Engineer: The target is the ribonuclease VapC from Actinomycetota: MDRVASPGRRQLRERSGGHPAGGRAADIGVALLIDTSLLVAFERDDAAVESLGDEERAISVVTVSELLHGVLRVRGPQQMRRRAVVETILAAFDAIPITEPVARIHAEIWARLSARGSVIGNHDLWIAATALSYGFGVATRNARDFERVAGLRVLGFAA

The starting minibinder is: MSEIEKEIEKLVYYYQEMKKIEKELEEDKDEEKKEEKEKEKRQIKFYMRESLRKIRKLRKELQ

Folding the sequences together gives this model.
Amino acid sequence: MDRVASPGRRQLRERSGGHPAGGRAADIGVALLIDTSLLVAFERDDAAVESLGDEERAISVVTVSELLHGVLRVRGPQQMRRRAVVETILAAFDAIPITEPVARIHAEIWARLSARGSVIGNHDLWIAATALSYGFGVATRNARDFERVAGLRVLGFAA
Amino acid sequence: MSEIEKEIEKLVYYYQEMKKIEKELEEDKDEEKKEEKEKEKRQIKFYMRESLRKIRKLRKELQ
């Protein structure tokens, strides 16, 4: 709530990460990029939001696309109902764009994973690249997928 | 209509009101009116958030 109402989203891009005492998000010392899997959990339960503590939070524009794709696939009056829910959730976060620096990091990760025969989802790879580009950790319910990315700080949440 | 369905329709109403205000903000150049509309937008966002919390609670009660 206070995170998304704050103009301080530019501060997240300009900072090397927060250094507050306490909490698991504070233990990794940087702002968190919330992946799609965890954001979907927020639809059902505020407890996951509270477990992140007071750390600055963001999402990727990829997550925006994933959630809105789900809305646009719904036919009839259910589409507007789904949209209202999704837009309420999205309004709580700033969305980080894909930039050329992000794309360069994406290519590096992709090449390294390919060399090992490792697979990560296309959208998750963009989320990981965004997080590395900005010095963010990733908060996710799919920690094993993201832990394959070297140098990425991962905060995992059980399903 | 169930309580969940009624609350979802309320959330749809708030979302539509927010979109109207966003359009008015794009079209209006009066700074005092923009400030008042921004206050209304914040209030509507609060109501949307509370409506979503109620939907979640009602769903848990059905479990």
């Amino acid at each position: 709530m206070d995170r998304v109402a704050s103009p301080g989203r530019r501060q997240l891009r300009e900072r090397s990460g927060g250094h507050p005492a306490g909490g698991r998000a504070a233990d990794i010392g940087v702002a968190l990029l919330i992946d799609t899997s965890l954001l979907v959990a927020f639809e059902r339960d505020d407890a996951a939001v509270e477990s992140l503590g007071d750390e600055e939070r963001a999402i990727s524009v990829v997550t925006v696309s994933e959630l809105l794709h789900g809305v646009l696939r719904v036919r009839g009056p259910q589409q507007m109902r789904r949209r209202a829910v999704v837009e309420t959730i999205l309004a709580a976060f700033d969305a980080i764009p894909i930039t050329e620096p992000v794309a360069r990091i994406h290519a590096e990760i992709w090449a390294r994973l390919s060399a090992r025969g490792s697979v990560i989802g296309n959208h998750d790879l963009w989320i990981a690249a965004t997080a590395l580009s900005y010095g963010f950790g990733v908060a996710t319910r799919n920690a094993r997928d993201f832990e394959r990315v070297a140098g990425l700080r991962v905060l995992g949440f059980a399903a | 209509m169930s309580e969940i369905e009624k609350e979802i329709e309320k959330l749809v109403y708030y979302y539509q009101e927010m979109k109207k205000i966003e359009k008015e903000l794009e079209e209006d150049k009066d700074e005092e009116k923009k400030e008042e509309k921004e206050k209304e937008k914040r209030q509507i966002k609060f109501y949307m958030r509370e409506s979503l919390r109620k939907i979640r609670k009602l769903r848990k009660e059905l479990q």

Analyst: Every structure and binding change here is calculated by a model, not measured.

Engineer: The first candidate gives the binder valine in place of Ile8, isoleucine in place of Tyr15 and tyrosine in place of Arg56. What do the originals touch?

Analyst: On the target, Ile8 meets Arg81, and Tyr15 covers Met80, Arg83, Ala84 and Glu87. Arg56 hydrogen-bonds to the backbone of Phe42 and Glu43 and salt-bridges to Asp46. Predicted binding is greatly reduced, with no reliable placement. Disturbing both binder helices at once may cost too much.

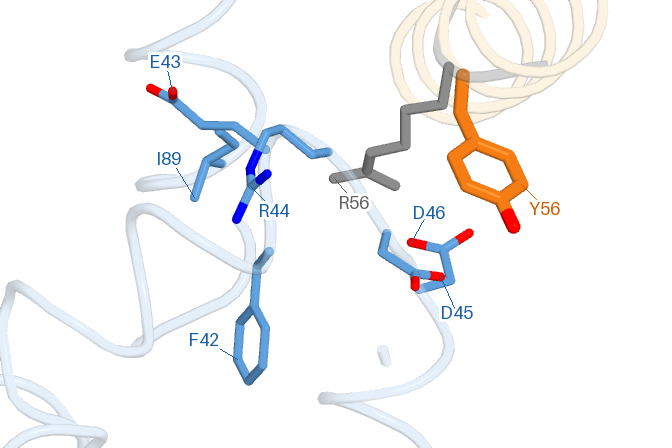
Tyrosine in place of Arg56, overlaid on the earlier pose near target Phe42, Glu43 and Asp46, with old side chains gray, new ones orange and target residues blue. Here and below, any dashes link polar atoms that lie close in one sampled model; the text counts only contacts that most of the models share.

Engineer: What about phenylalanine in place of Gln16, arginine in place of Lys19 and glutamate in place of Asp28?

Analyst: Gln16 grazes target Met80, and the others make no lasting contact. The calculation strongly disfavors this candidate and cannot place it with confidence. Such sparse contacts don't explain why.

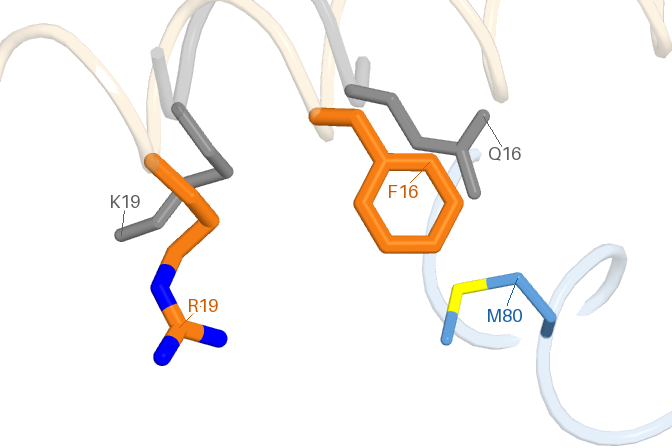
Phenylalanine in place of Gln16 and arginine in place of Lys19, with target Met80.

Engineer: And leucine in place of Ile8, phenylalanine in place of Arg49, glycine in place of Arg56 and glutamate in place of Lys60?

Analyst: Ile8 and Arg56 sit as before, Arg49 brushes target Thr88, and Lys60 pairs with target Asp45. Predicted binding is essentially unchanged, so the starting design remains the baseline. Phe49 spreads over the target's Thr88, Ala91 and Ala92, while the other new residues make only faint contact. Added nonpolar packing may offset the lost salt bridges.

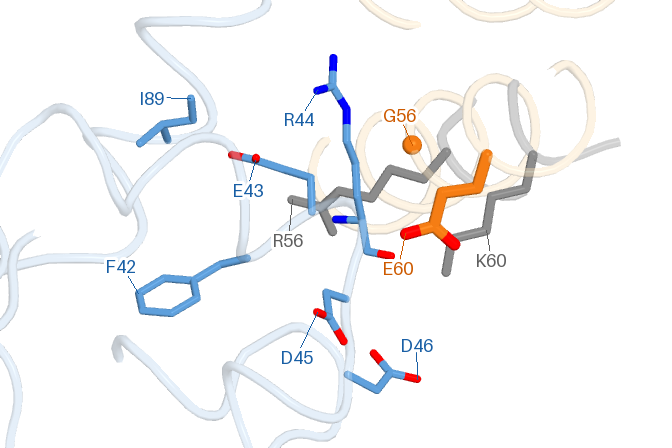
Glycine in place of Arg56 and glutamate in place of Lys60, near target Glu43, Asp45 and Asp46.

Engineer: How about leucine in place of Ile4 and tyrosine in place of Ile8, on the first helix?

Analyst: Ile4 has no steady partner, and Ile8 rests on target Arg81. Predicted binding is improved, and this becomes the baseline. Tyr8 reaches both Arg81 and Val85 of the target, although binder Glu9 loses its salt bridge to Arg81. The broad ring plausibly covers more surface, but Leu4, despite making no regular contact, could contribute.

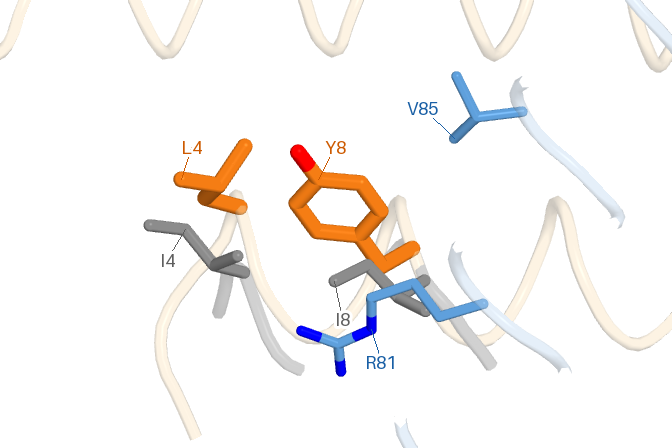
Tyrosine in place of Ile8 and leucine in place of Ile4, with target Arg81 and Val85.

Engineer: On the second helix, what about valine in place of Arg49 and leucine in place of Arg56?

Analyst: Arg49 skims target Thr88, and Arg56 hydrogen-bonds to the backbone of target Phe42. The calculation is about neutral, so neither edit is kept. Val49 still only skims Thr88, Leu56 leans on target Glu43, and binder Leu52 leaves target Ile89. That hydrogen bond appears dispensable.

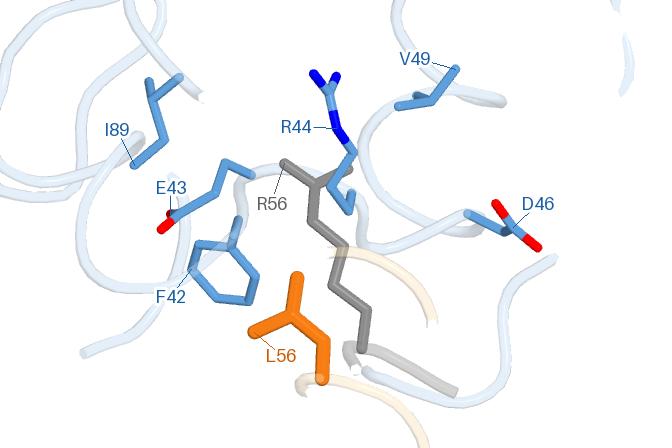
Leucine in place of Arg56, near target Phe42, Glu43 and Asp46.

Engineer: Suppose the binder has glutamine in place of Leu11, tryptophan in place of Val12 and tryptophan in place of Leu52?

Analyst: All three face one target helix: Leu11 at Ala84 and Val85, Val12 at Met80 and Arg81, and Leu52 at Thr88 and Ile89. This is a much poorer predicted binder, without a dependable pose. A polar amide and two bulky rings probably fit badly where compact nonpolar side chains sat.

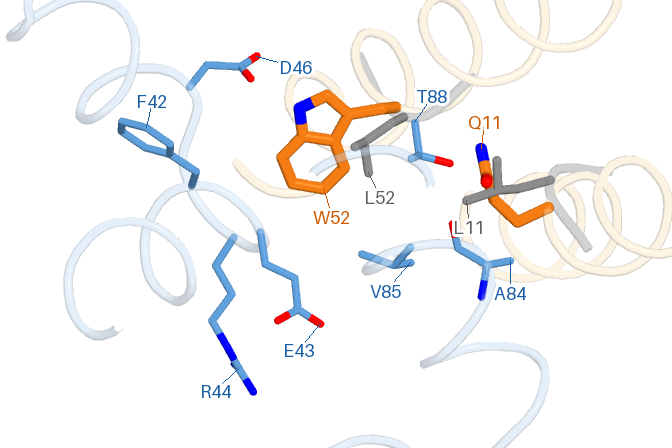
Tryptophan in place of Leu52 and glutamine in place of Leu11, overlaid on the earlier pose near target Ala84, Val85 and Thr88.

Engineer: What happens with aspartate in place of Tyr15, glutamine in place of Met48, histidine in place of Arg53 and isoleucine in place of Arg56?

Analyst: Tyr15 covers its patch from target Met80 to Glu87, Met48 meets target Thr88, Arg53 is free, and Arg56 bonds to target Phe42. Predicted binding is about level, and the baseline stands. Asp15 retains Ala84 and Glu87, Gln48 retains Thr88, and Ile56 lies against Phe42 and Glu43. The pose shifts, bringing binder Leu52 to Phe42 and binder Arg59 to the Glu43 backbone, which may compensate for the lost ring.

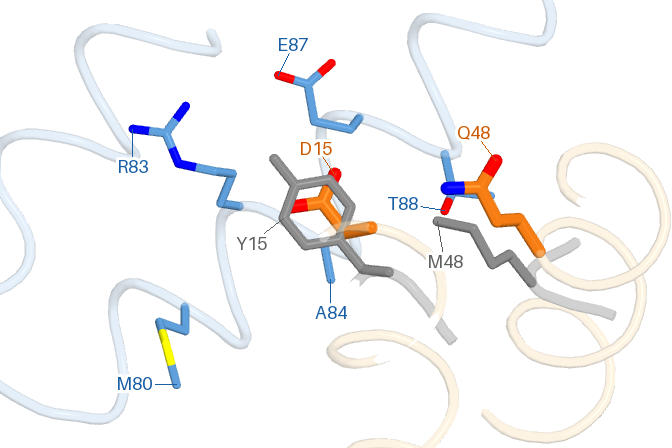
Aspartate in place of Tyr15 and glutamine in place of Met48, near target Ala84, Glu87 and Thr88.

Engineer: And histidine in place of Gln16, tyrosine in place of Leu52 and glutamate in place of Arg59?

Analyst: On the target, Gln16 grazes Met80, Leu52 contacts Thr88 and Ile89, and Arg59 brushes Glu43 and Arg44. The edits are predicted to weaken binding. His16 settles on Met80, Tyr52 adds Val85, and Glu59 has no steady partner. The pose shifts, with binder Lys45 reaching target Ala91 and Tyr8 losing Val85, so the larger ring at 52 may displace useful packing.

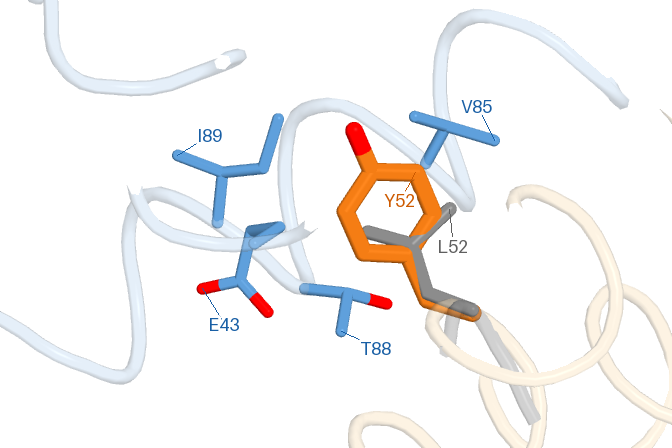
Tyrosine in place of Leu52, with the old binder overlaid on the new pose, near target Val85, Thr88 and Ile89.

Engineer: What about valine in place of Leu11, asparagine in place of Arg49, valine in place of Leu52 and glutamine in place of Arg56?

Analyst: The leucines lie along the target helix between Ala84 and Ile89, Arg49 skims target Thr88, and Arg56 bonds to target Phe42. Predicted binding drops sharply, and the placement is uncertain. Shortening both leucines may leave gaps in the middle of the interface.

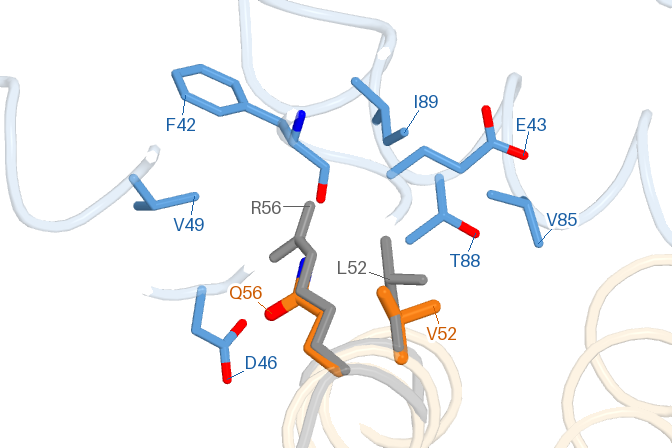
Glutamine in place of Arg56 and valine in place of Leu52, overlaid on the earlier pose near target Phe42, Thr88 and Ile89.

Engineer: Then phenylalanine in place of Tyr8, proline in place of Leu11, phenylalanine in place of Tyr15 and threonine in place of Gln16?

Analyst: These residues line the binder's first helix, facing the target from Met80 to Glu87, with Gln16 only just in reach. The candidate is heavily disfavored by the calculation, and no convincing complex emerges. Proline is the likeliest cause, since it lacks the backbone hydrogen a helix needs.

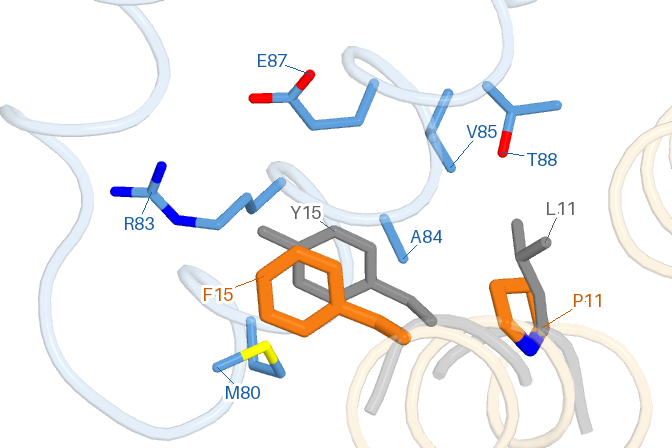
Phenylalanine in place of Tyr15 and proline in place of Leu11, overlaid on the earlier pose near target Ala84, Val85 and Glu87.

Engineer: How about aspartate in place of Glu5, leucine in place of Glu17 and glutamate in place of Asp28?

Analyst: Glu5 lightly touches target Arg81, while Glu17 and the loop residue Asp28 have no regular partner. This is a better predicted binder, and all three edits enter the baseline. Asp5 forms a salt bridge with Arg81, and binder Glu9 regains its own, though Tyr8 leaves Val85. Charge pairing is a plausible reason, but Leu17 and Glu28, still out of contact, may help indirectly.

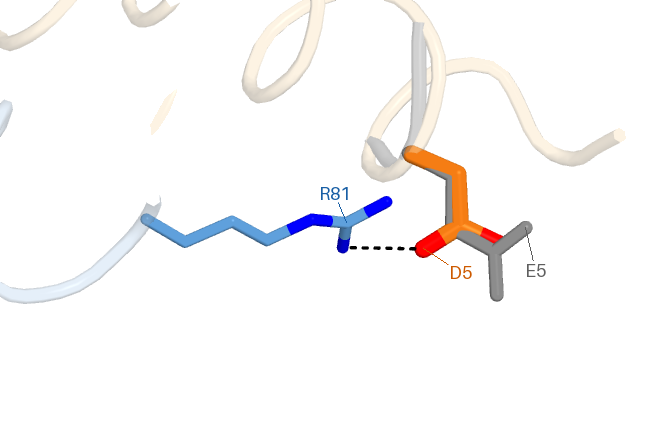
Aspartate in place of Glu5 beside target Arg81, with the old binder overlaid on the new pose.

Engineer: What about aspartate in place of Glu9 and lysine in place of Arg53?

Analyst: Glu9 pairs with target Arg81, and Arg53 brushes target Asp46. Predicted binding hardly moves, so the baseline holds. Asp9 keeps the salt bridge, Lys53 loses touch, and Tyr8 returns to Val85. Either acid seems adequate at position 9.

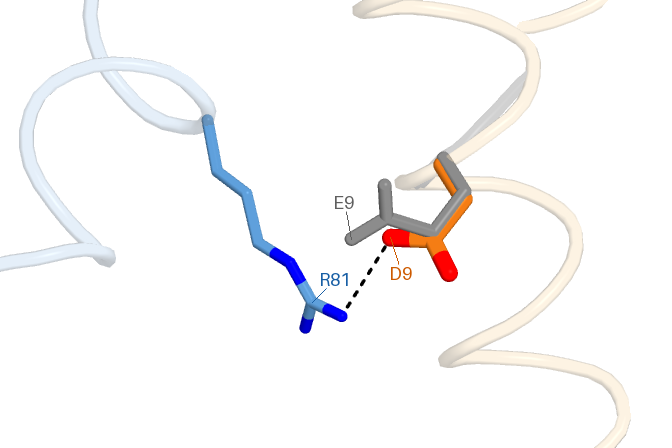
Aspartate in place of Glu9, with target Arg81.

Engineer: And serine in place of Glu9, isoleucine in place of Phe46 and phenylalanine in place of Met48?

Analyst: Glu9 has that salt bridge, binder Phe46 has no steady target contact, and Met48 rests on target Thr88. These edits are predicted to weaken binding greatly, leaving the pose unresolved. Serine cannot pair charges, and a rigid ring may crowd Thr88, but the effects can't be separated.

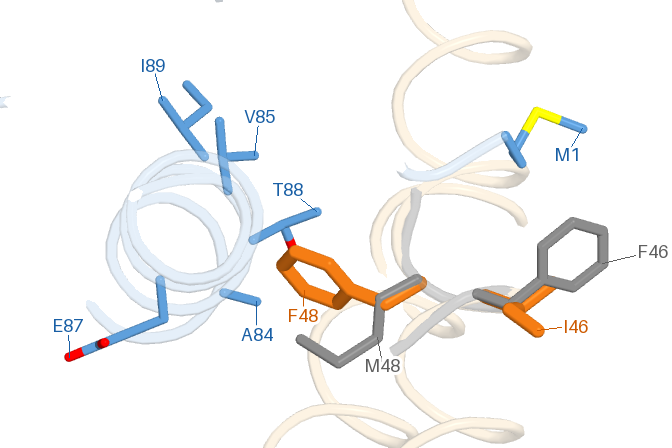
Phenylalanine in place of Met48 and isoleucine in place of Phe46, overlaid on the earlier pose near target Glu87 and Thr88.

Engineer: Consider isoleucine in place of Asp5, aspartate in place of Leu11, glutamine in place of Val12 and alanine in place of Arg56.

Analyst: On the target, Asp5 pairs with Arg81, Leu11 and Val12 cover Met80, Arg81, Ala84 and Val85, and Arg56 engages Phe42 and Asp46. Predicted binding is far lower, with no trustworthy arrangement. Since other candidates tolerate losing Arg56, I suspect the polar groups at 11 and 12, which are costly to bury, and the missing acid at 5.

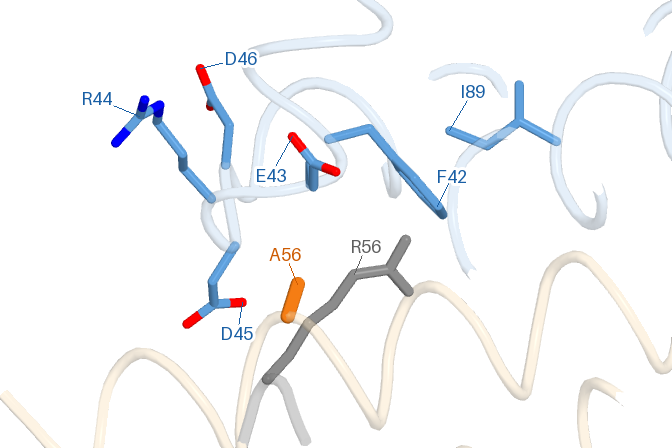
Alanine in place of Arg56, near target Phe42 and Asp46.

Engineer: What about lysine in place of Met18, arginine in place of Lys19, isoleucine in place of Lys45 and methionine in place of Arg49?

Analyst: Met18 and Lys19 make no lasting target contact, Lys45 meets target Ala91, and Arg49 skims target Thr88. The calculation favors this candidate, making it the baseline. Ile45 keeps Ala91, Met49 covers Ala91 and Ala92, and Arg56 adds target Glu43, while Lys18 and Arg19 stay clear. Nonpolar side chains probably suit those alanines better than charged ones, though no edit is isolated.

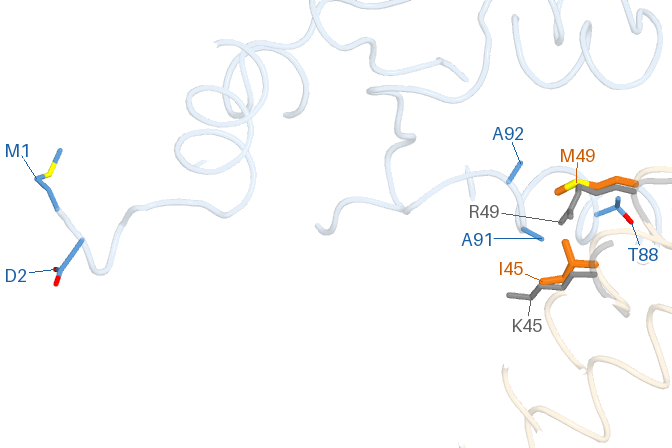
Methionine in place of Arg49 and isoleucine in place of Lys45, near target Thr88, Ala91 and Ala92.

Engineer: How about glutamate in place of Asp5, lysine in place of Val12, leucine in place of Glu22 and arginine in place of Ile45?

Analyst: Asp5 pairs with target Arg81, Val12 nestles against it and Met80, Glu22 is free, and Ile45 touches target Ala91. The result is a far poorer predicted binder that the model cannot position reliably. Lys12 would put a positive charge beside Arg81, which may be the main penalty.

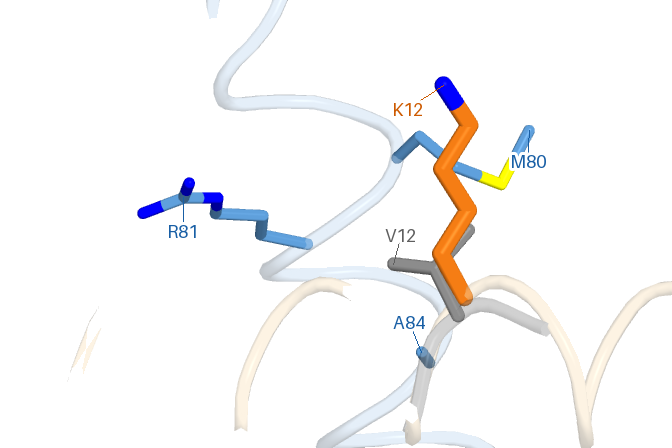
Lysine in place of Val12, overlaid on the earlier pose near target Met80, Arg81 and Ala84.

Engineer: And tyrosine in place of Asp5, arginine in place of Leu11 and isoleucine in place of Val12?

Analyst: Asp5 holds its salt bridge to target Arg81, with Leu11 on Ala84 and Val85, and Val12 on Met80 and Arg81. Predicted binding is severely reduced, and the pose is in doubt. Losing the acid and pushing a long, charged side chain onto a nonpolar patch could both contribute.

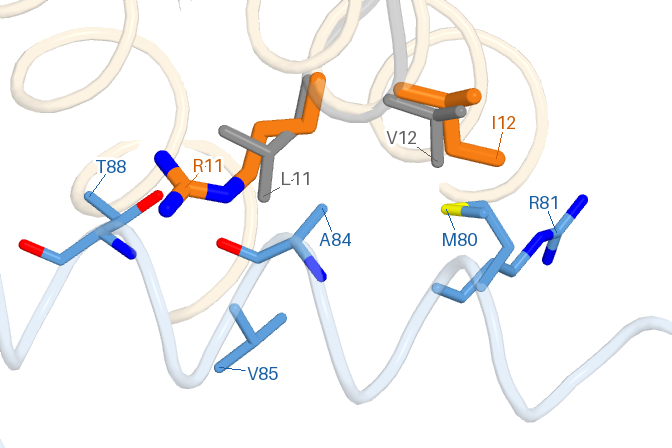
Arginine in place of Leu11 and isoleucine in place of Val12, overlaid on the earlier pose near target Arg81, Ala84 and Val85.

Engineer: Which design comes out best?

Analyst: The baseline carrying Leu4, Asp5, Tyr8, Leu17, Lys18, Arg19, Glu28, Ile45 and Met49. It is a far better predicted binder than the start, with a confidently modelled interface: MSELDKEYEKLVYYYQLKRKIEKELEEEKDEEKKEEKEKEKRQIIFYMMESLRKIRKLRKELQ

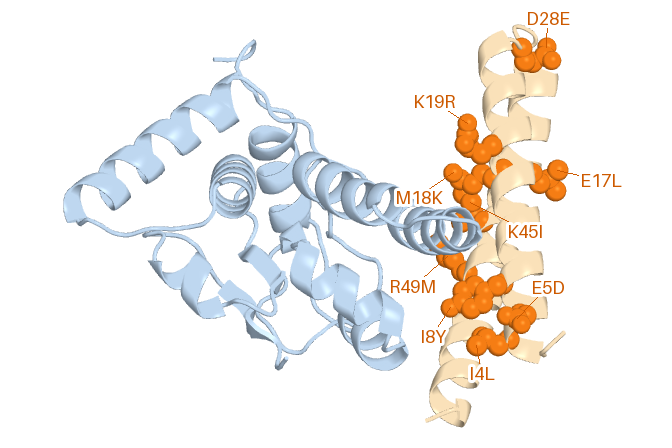
The whole final complex, with the target pale blue, the binder pale orange and side chains that differ from the start as orange spheres.

Engineer: So what does this target want from a binder?

Analyst: The predictions favor mostly nonpolar coverage of the target helix from Met80 to Ala92. At the center are binder Leu11 on Ala84 and Val85, Val12 on Met80 and Arg81, and Leu52 on Val85 and Thr88. Every candidate changing one of them is disfavored, though always alongside other edits.

Around them, the calculation favors designs with an acid at binder position 5 for target Arg81, tyrosine at 8 over Arg81 and Val85, and nonpolar side chains at 45 and 49 by Ala91 and Ala92. Binder Tyr15, Met48 and Arg56 add contacts but can be replaced in some combinations, and binder Arg59 remains near the like charge of target Arg44.

The predictions argue against polar groups or proline at 11, bulk or positive charge at 12, and resizing Leu52.